User: Which surface of the PerC transcriptional activator from Lonepinella koalarum does this antibody Fv cover?

Target: MTTKKPTSIEDKARYRHWSEIASDAEKQGDYRTAAEAWNSAMHCANLKNQEWCAGRREFCERMIKRPFRG

Starting design: VH: QVQLKESGPGLVAPSQSLSITCTVSGFPPPYYYVNWVRQPPEKGLEWLGMINVYGRTYYNSALKSRLSITKDNSKSQVFLKMNSLQTDDTARYYCAMSDPVKGISYWGQGTLVTVSA VL: NIMMTQSPSSLAVSAGEKVTMSCKSSQSLYDDIVEKNLLAWYQQKPGQSPKLLIYWASNRDSGVPDRFTGSGSGTDFTLTINSVQTEDLAVYYCHQYYKLTTFGGGTKLEIK

Predicted complex (target, then binder):
């Protein structure tokens, strides 16, 4: 868990931007791009969303190493 | 600051392809999109598509089959290709930068493309 | 696709008068994350590129005169020019950046 300054309105807009890029990249199976974008989203996030981003990044990193077997 | 400039052919024959280059100068933030927008003479603005920093593209669905947007990060350039031009594709073509706060906030001057026999 | 409808298509007023123009979207432009409406207004003077006036429905961009006011929320938005100046002759466009991008058809403002 990381501490962060209060989120500005501009940070909320950047968070939306990066989280949408990350989510789209996950849908395309591009887990490397998704992990990078979740990391960028986390730098713009409030505390609750930082935890969400960390969980999604960890999922993406795991998918890079050991993809699901269907 | 950030500046955009379009470079295109001016005159194109019907059924040919259009290629336009957008050169981005200054230090754009890492979270921008480059958009292509056109405007026929005395008509409104029509969004064509956009490309994000990772190269992911999005297109106007009505025109998607004729459009290709690509980029060369080493030259800070974004390219629009449009196939099968007709006379009603005559327009001023803009590249424009958007960001998550303001939407489209920086516009190039646009380049006029005339489609004529 | 989010449809954007502007009205009126054109209007003419005298300098100093108040002008109001409408922009309506086919779905809400309010974003829960940003807590803002992702709607912008542009001014395009004859022979020029569009210029951003208003973002987040009501925030003036740097250097935009106070006479320009954006208002509204959800699906209904208004641009108001409180005391029109002769240099305000332009076409005004609304633009949504909630989901991809759509422009309204524009409102042409003429000064008598």

Reply: It covers a mostly helical face. The light chain surrounds target I9, K12 and R16, while the heavy chain covers target H17, W18 and I21 and reaches D24. Numbering runs sequentially along each chain. All structures and binding effects here are computed, not measured.

User: Heavy-chain Y54 rests on target W18, I21 and T33. Light-chain I33 lies against target R16, which light-chain Y97 grazes. Should I prioritize heavy-chain Y54→F with light-chain I33→S and Y97→D?

Reply: No, deprioritize it; predicted binding falls. The phenylalanine adds target E36 and A37, but the serine and aspartate hardly reach the target. Lost packing around target R16 may contribute.

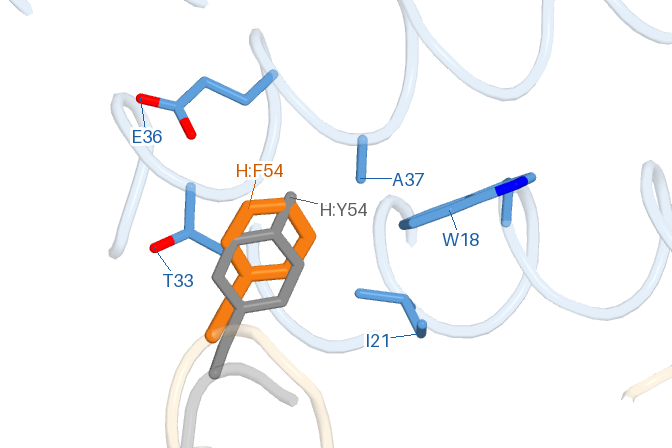
Heavy-chain Y54→F near target W18, I21 and T33, with the old side chain gray, the new one orange and target residues blue. The close-ups each come from a single predicted structure, whose polar contacts are dashed; the text goes by what most predictions agree on, which may be fewer bonds.

User: Heavy-chain Y31 touches target W18 and makes a backbone hydrogen bond with H17. Does Y31→E make the binder stickier?

Reply: Yes, it is predicted to be stickier, and becomes the best design so far. Glutamate keeps those contacts and adds a salt bridge to target R14, the likely source of the gain.

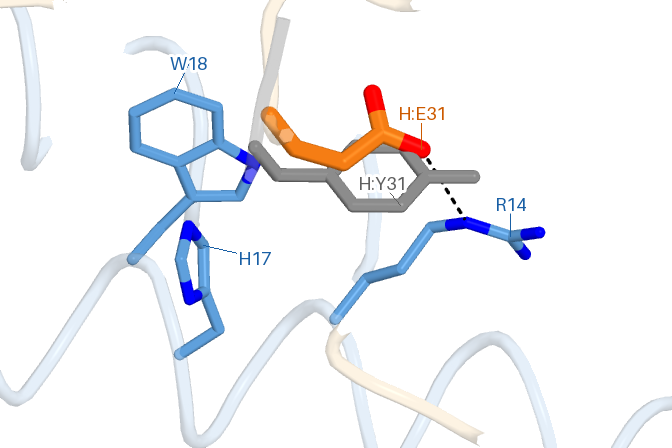
Heavy-chain Y31→E beside target R14, H17 and W18.

User: Heavy-chain P30 grazes target W18, heavy-chain P100 meets target H17, and light-chain Y98 has a backbone hydrogen bond with target R16. Say whether heavy-chain P30→H and P100→M with light-chain Y98→N hurt or help.

Reply: They hurt predicted binding badly. The mutant cannot be placed reliably, so contacts offer no explanation. The prolines may help hold their loops in shape.

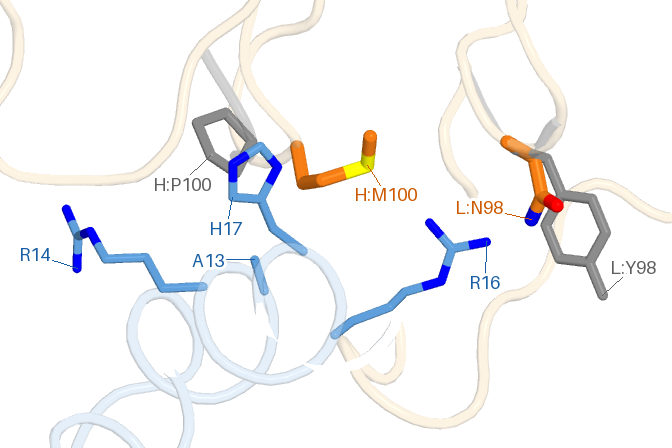
Heavy-chain P100→M and light-chain Y98→N overlaid on the earlier pose, near target A13, R14, R16 and H17.

User: Heavy-chain E31 pairs with target R14, and light-chain I33 touches target R16. If I drop heavy-chain E31→Y with light-chain I33→V from the panel, do I miss a better binder?

Reply: No, drop it; computed binding declines sharply, and no dependable pose emerges. Giving up the salt bridge probably contributes, though the starting design docks with that same tyrosine.

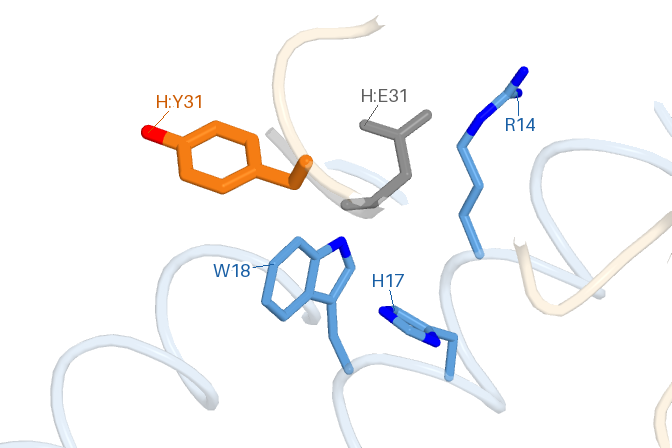
Heavy-chain E31→Y overlaid on the earlier pose, near target R14, H17 and W18.

User: Heavy-chain Y58 hydrogen-bonds to target D24. Is a mutant combining heavy-chain Y58→N and E31→Y stronger or weaker than the best design so far?

Reply: Weaker, by prediction. The restored tyrosine hydrogen-bonds to target R14 but offers no charge, and the asparagine makes no lasting contact. Both losses plausibly matter.

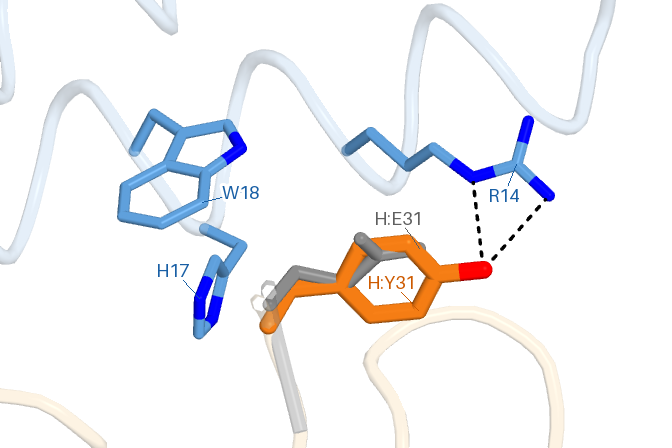
Heavy-chain E31→Y beside target R14, H17 and W18.

User: Light-chain W56 lies against target I9 and E10. Assume W56→F is introduced. Is binding predicted to drop?

Reply: No, it is predicted to stay about level, and tryptophan stays. Phenylalanine loses target E10 but still covers I9, suggesting that a smaller ring suffices.

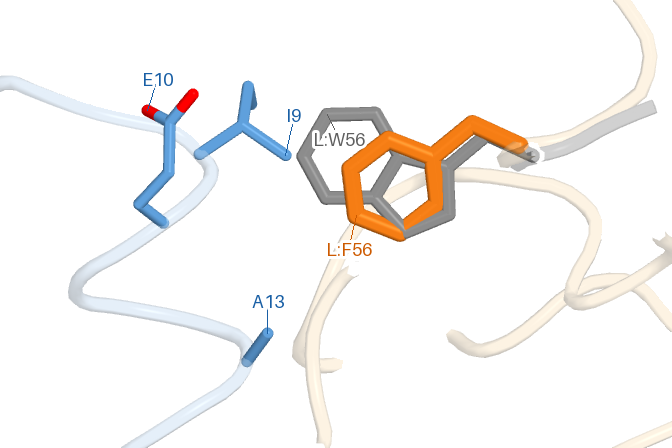
Light-chain W56→F beside target I9, E10 and A13.

User: Heavy-chain Y54 covers target W18, I21, T33 and E36. Heavy-chain R56 and Y58 both engage target D24, with the arginine also touching Q28. Should I prioritize heavy-chain Y54→L, R56→K and Y58→R together?

Reply: No, modelled binding falls steeply. Leucine touches target W18, T33 and A37, lysine turns to target Q28 and D30, and the new arginine pairs with target D24. These reasonable-looking contacts do not explain so large a loss.

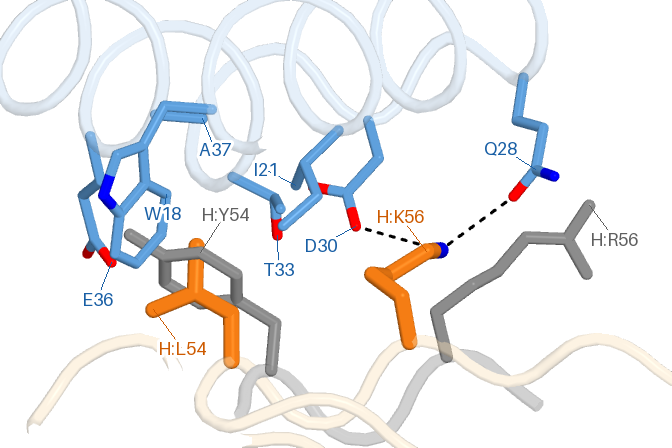
Heavy-chain Y54→L and R56→K near target W18, Q28, D30 and T33.

User: Light-chain V34 touches target I9, A13 and R16. Does light-chain V34→I make the binder stickier when heavy-chain E31→Y also replaces the partner of target R14?

Reply: No, it is expected to be far less sticky. The binder shifts: isoleucine retains only target A13, the tyrosine meets target R14, W18 and C44, and heavy-chain Y54 leaves target I21 and T33. Extra bulk may compound the missing salt bridge.

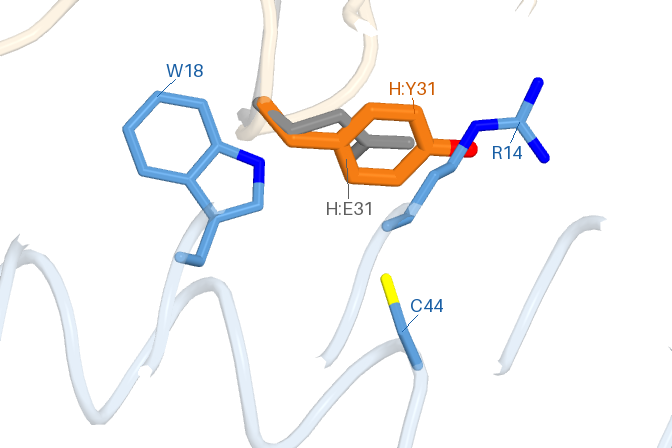
Heavy-chain E31→Y near target R14, W18 and C44, with the old binder overlaid on the new pose.

User: Light-chain D31 forms a salt bridge with target R16. Say whether D31→G hurts or helps.

Reply: It hurts predicted binding. Glycine has no stable contact with the target, which suggests that the charge pair matters, although a looser loop could also contribute.

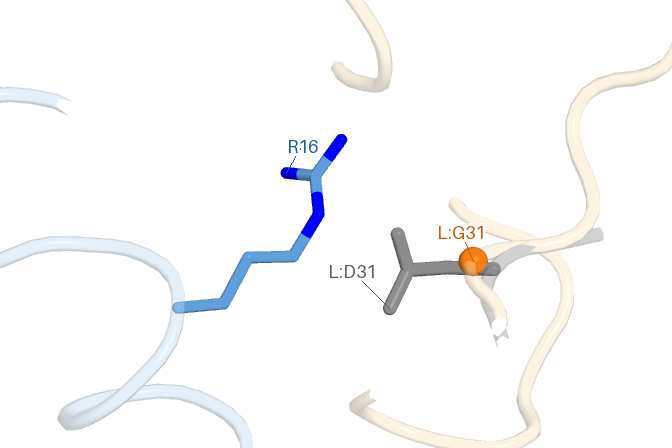
Light-chain D31→G beside target R16.

User: Heavy-chain Y54 sits on the patch around target W18 and T33. I'm tempted to drop Y54→S. Would I miss a better binder?

Reply: No, drop it; predicted binding declines greatly. No trustworthy pose remains, but serine is probably too small and polar to cover that patch.

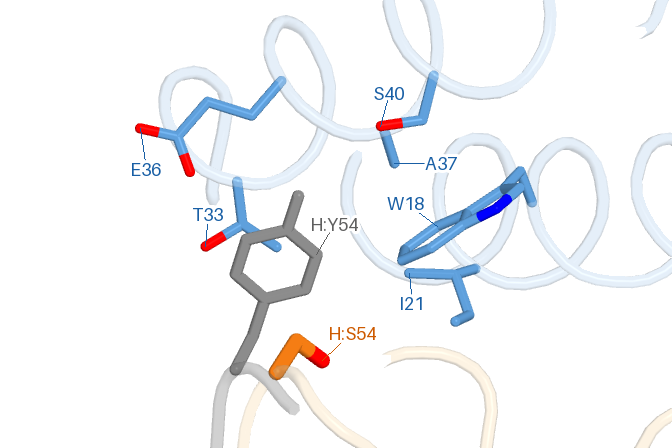
Heavy-chain Y54→S near target W18, I21, T33 and E36.

User: Heavy-chain Y58 hydrogen-bonds to target D24, and light-chain Y98 to target R16. Is heavy-chain Y58→I with light-chain Y98→T stronger or weaker than the best design so far?

Reply: Weaker, as modelled. Threonine preserves the backbone bond, whereas isoleucine loses steady contact, making the missing bond to target D24 the likelier cause.

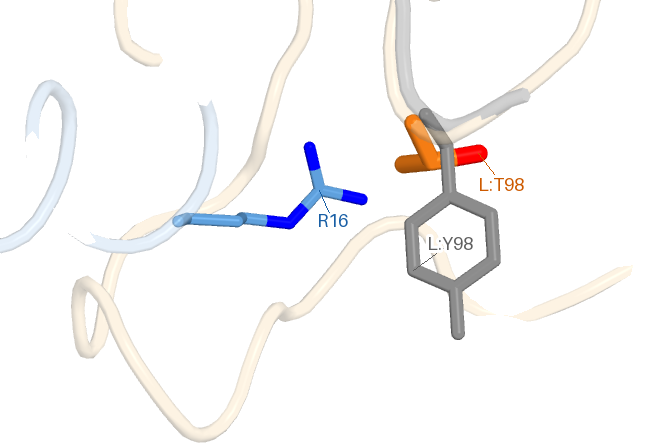
Light-chain Y98→T beside target R16.

User: Heavy-chain R56 pairs with target D24, and light-chain D31 with target R16. Assume heavy-chain R56→L and light-chain D31→E are introduced. Is binding predicted to drop?

Reply: Yes, it is predicted to drop. Leucine forfeits its position's salt bridge. Glutamate still pairs with target R16 but approaches the like-charged target E20, and neighboring light-chain contacts with target K12 and R16 disappear. Either substitution could be responsible.

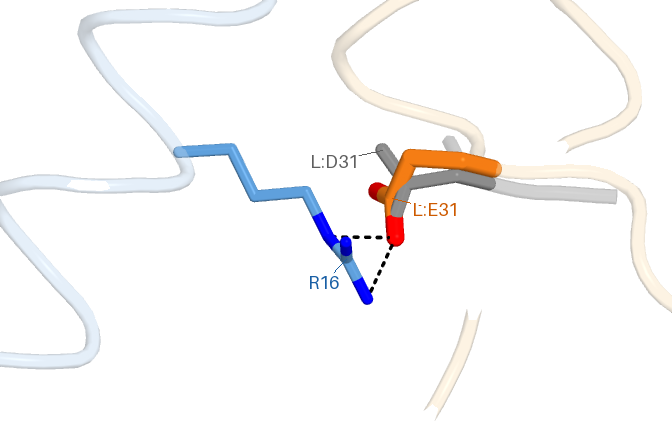
Light-chain D31→E beside target R16.

User: Heavy-chain Y33 touches target H17, and light-chain I33 touches target R16. Should I prioritize heavy-chain Y33→L with light-chain I33→Y?

Reply: Yes, prioritize it; predicted binding rises, making this the best design so far. Leucine keeps target H17, while the new tyrosine lies against target K12 and Y15 and hydrogen-bonds to N49. That reach may outweigh a lost salt bridge between light-chain E35 and target K12, though neither substitution is tested alone.

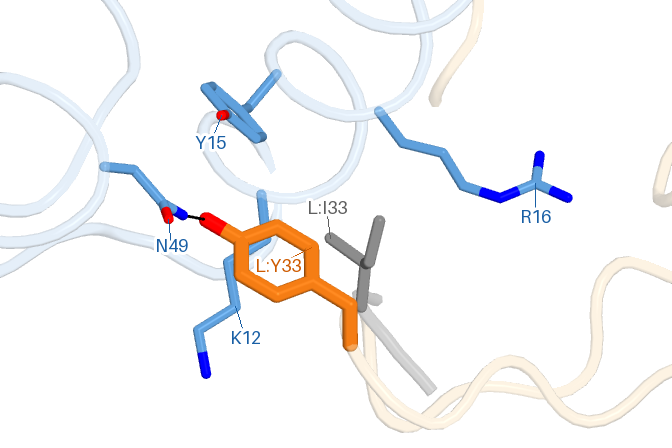
Light-chain I33→Y among target K12, Y15, R16 and N49.

User: Heavy-chain E31 pairs with target R14 and touches H17 and W18. Does E31→H make this binder stickier?

Reply: No, it is predicted to be less sticky. Histidine keeps the backbone bond and the contact with target W18 but loses the salt bridge, again pointing to negative charge as the advantage.

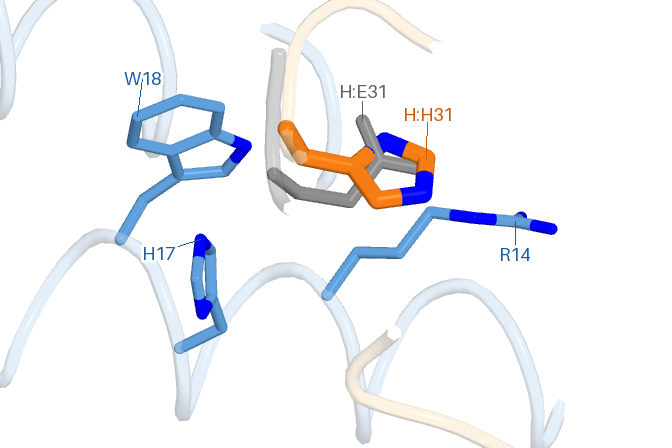
Heavy-chain E31→H beside target R14, H17 and W18.

User: Heavy-chain L33 touches target H17, heavy-chain N52 grazes target I21, and heavy-chain Y54 covers target W18, I21, T33 and E36. Say whether L33→F, N52→H and Y54→L together hurt or help.

Reply: They help predicted binding and are carried forward. Phenylalanine adds target I21, histidine hydrogen-bonds to target H17 and touches W18 and I21, and leucine trades target I21 for A37. Heavy-chain R56 also gains a salt bridge to target D30. The new rings may cover what leucine leaves exposed, but the credit belongs to the combination.

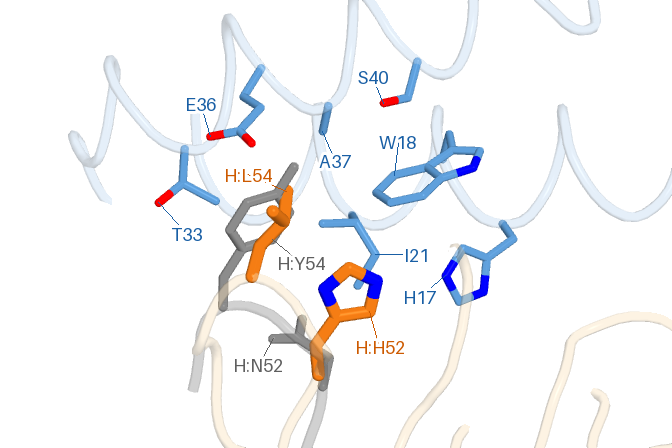
Heavy-chain Y54→L and N52→H near target H17, W18, I21, T33 and A37.

User: Heavy-chain V101 touches target E10, and light-chain Y33 contacts target K12, Y15 and N49. Would dropping heavy-chain V101→I with light-chain Y33→F mean missing a better binder?

Reply: No, it is expected to bind about the same, so neither is kept. The packing persists without the hydrogen bond to target N49, suggesting that the ring matters more than its hydroxyl.

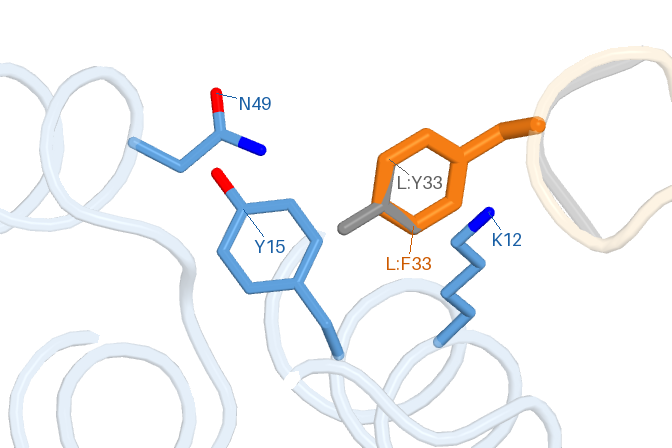
Light-chain Y33→F beside target K12, Y15 and N49.

User: Which design is best overall?

Reply: The one carrying heavy-chain Y31→E, Y33→F, N52→H and Y54→L with light-chain I33→Y. It is predicted to bind far better than the start, with a confidently modelled interface.

Final design: VH: QVQLKESGPGLVAPSQSLSITCTVSGFPPPEYFVNWVRQPPEKGLEWLGMIHVLGRTYYNSALKSRLSITKDNSKSQVFLKMNSLQTDDTARYYCAMSDPVKGISYWGQGTLVTVSA VL: NIMMTQSPSSLAVSAGEKVTMSCKSSQSLYDDYVEKNLLAWYQQKPGQSPKLLIYWASNRDSGVPDRFTGSGSGTDFTLTINSVQTEDLAVYYCHQYYKLTTFGGGTKLEIK

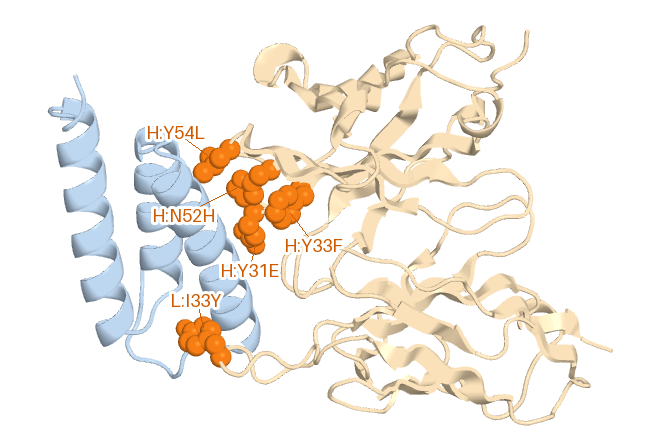
The final complex, with the target pale blue, the binder pale orange and side chains that differ from the start as orange spheres.

User: What does this target want from a binder?

Reply: The predictions favor matched charges around a well-covered hydrophobic patch. Heavy-chain E31 facing target R14 and light-chain D31 facing target R16 have the clearest support. Combined substitutions also favor keeping heavy-chain R56 and Y58 against target D24.

The patch around target H17, W18, I21 and T33 appears to suit rings at heavy-chain 33 and 52 together with a sizeable hydrophobic side chain at heavy-chain 54. An aromatic ring at light-chain 33 suits target K12 and Y15.

The predictions argue against removing either acid or shrinking heavy-chain 54 to serine. Replacing heavy-chain P30 and P100 or enlarging light-chain V34 also looks risky, though that evidence comes only from mutants with other substitutions.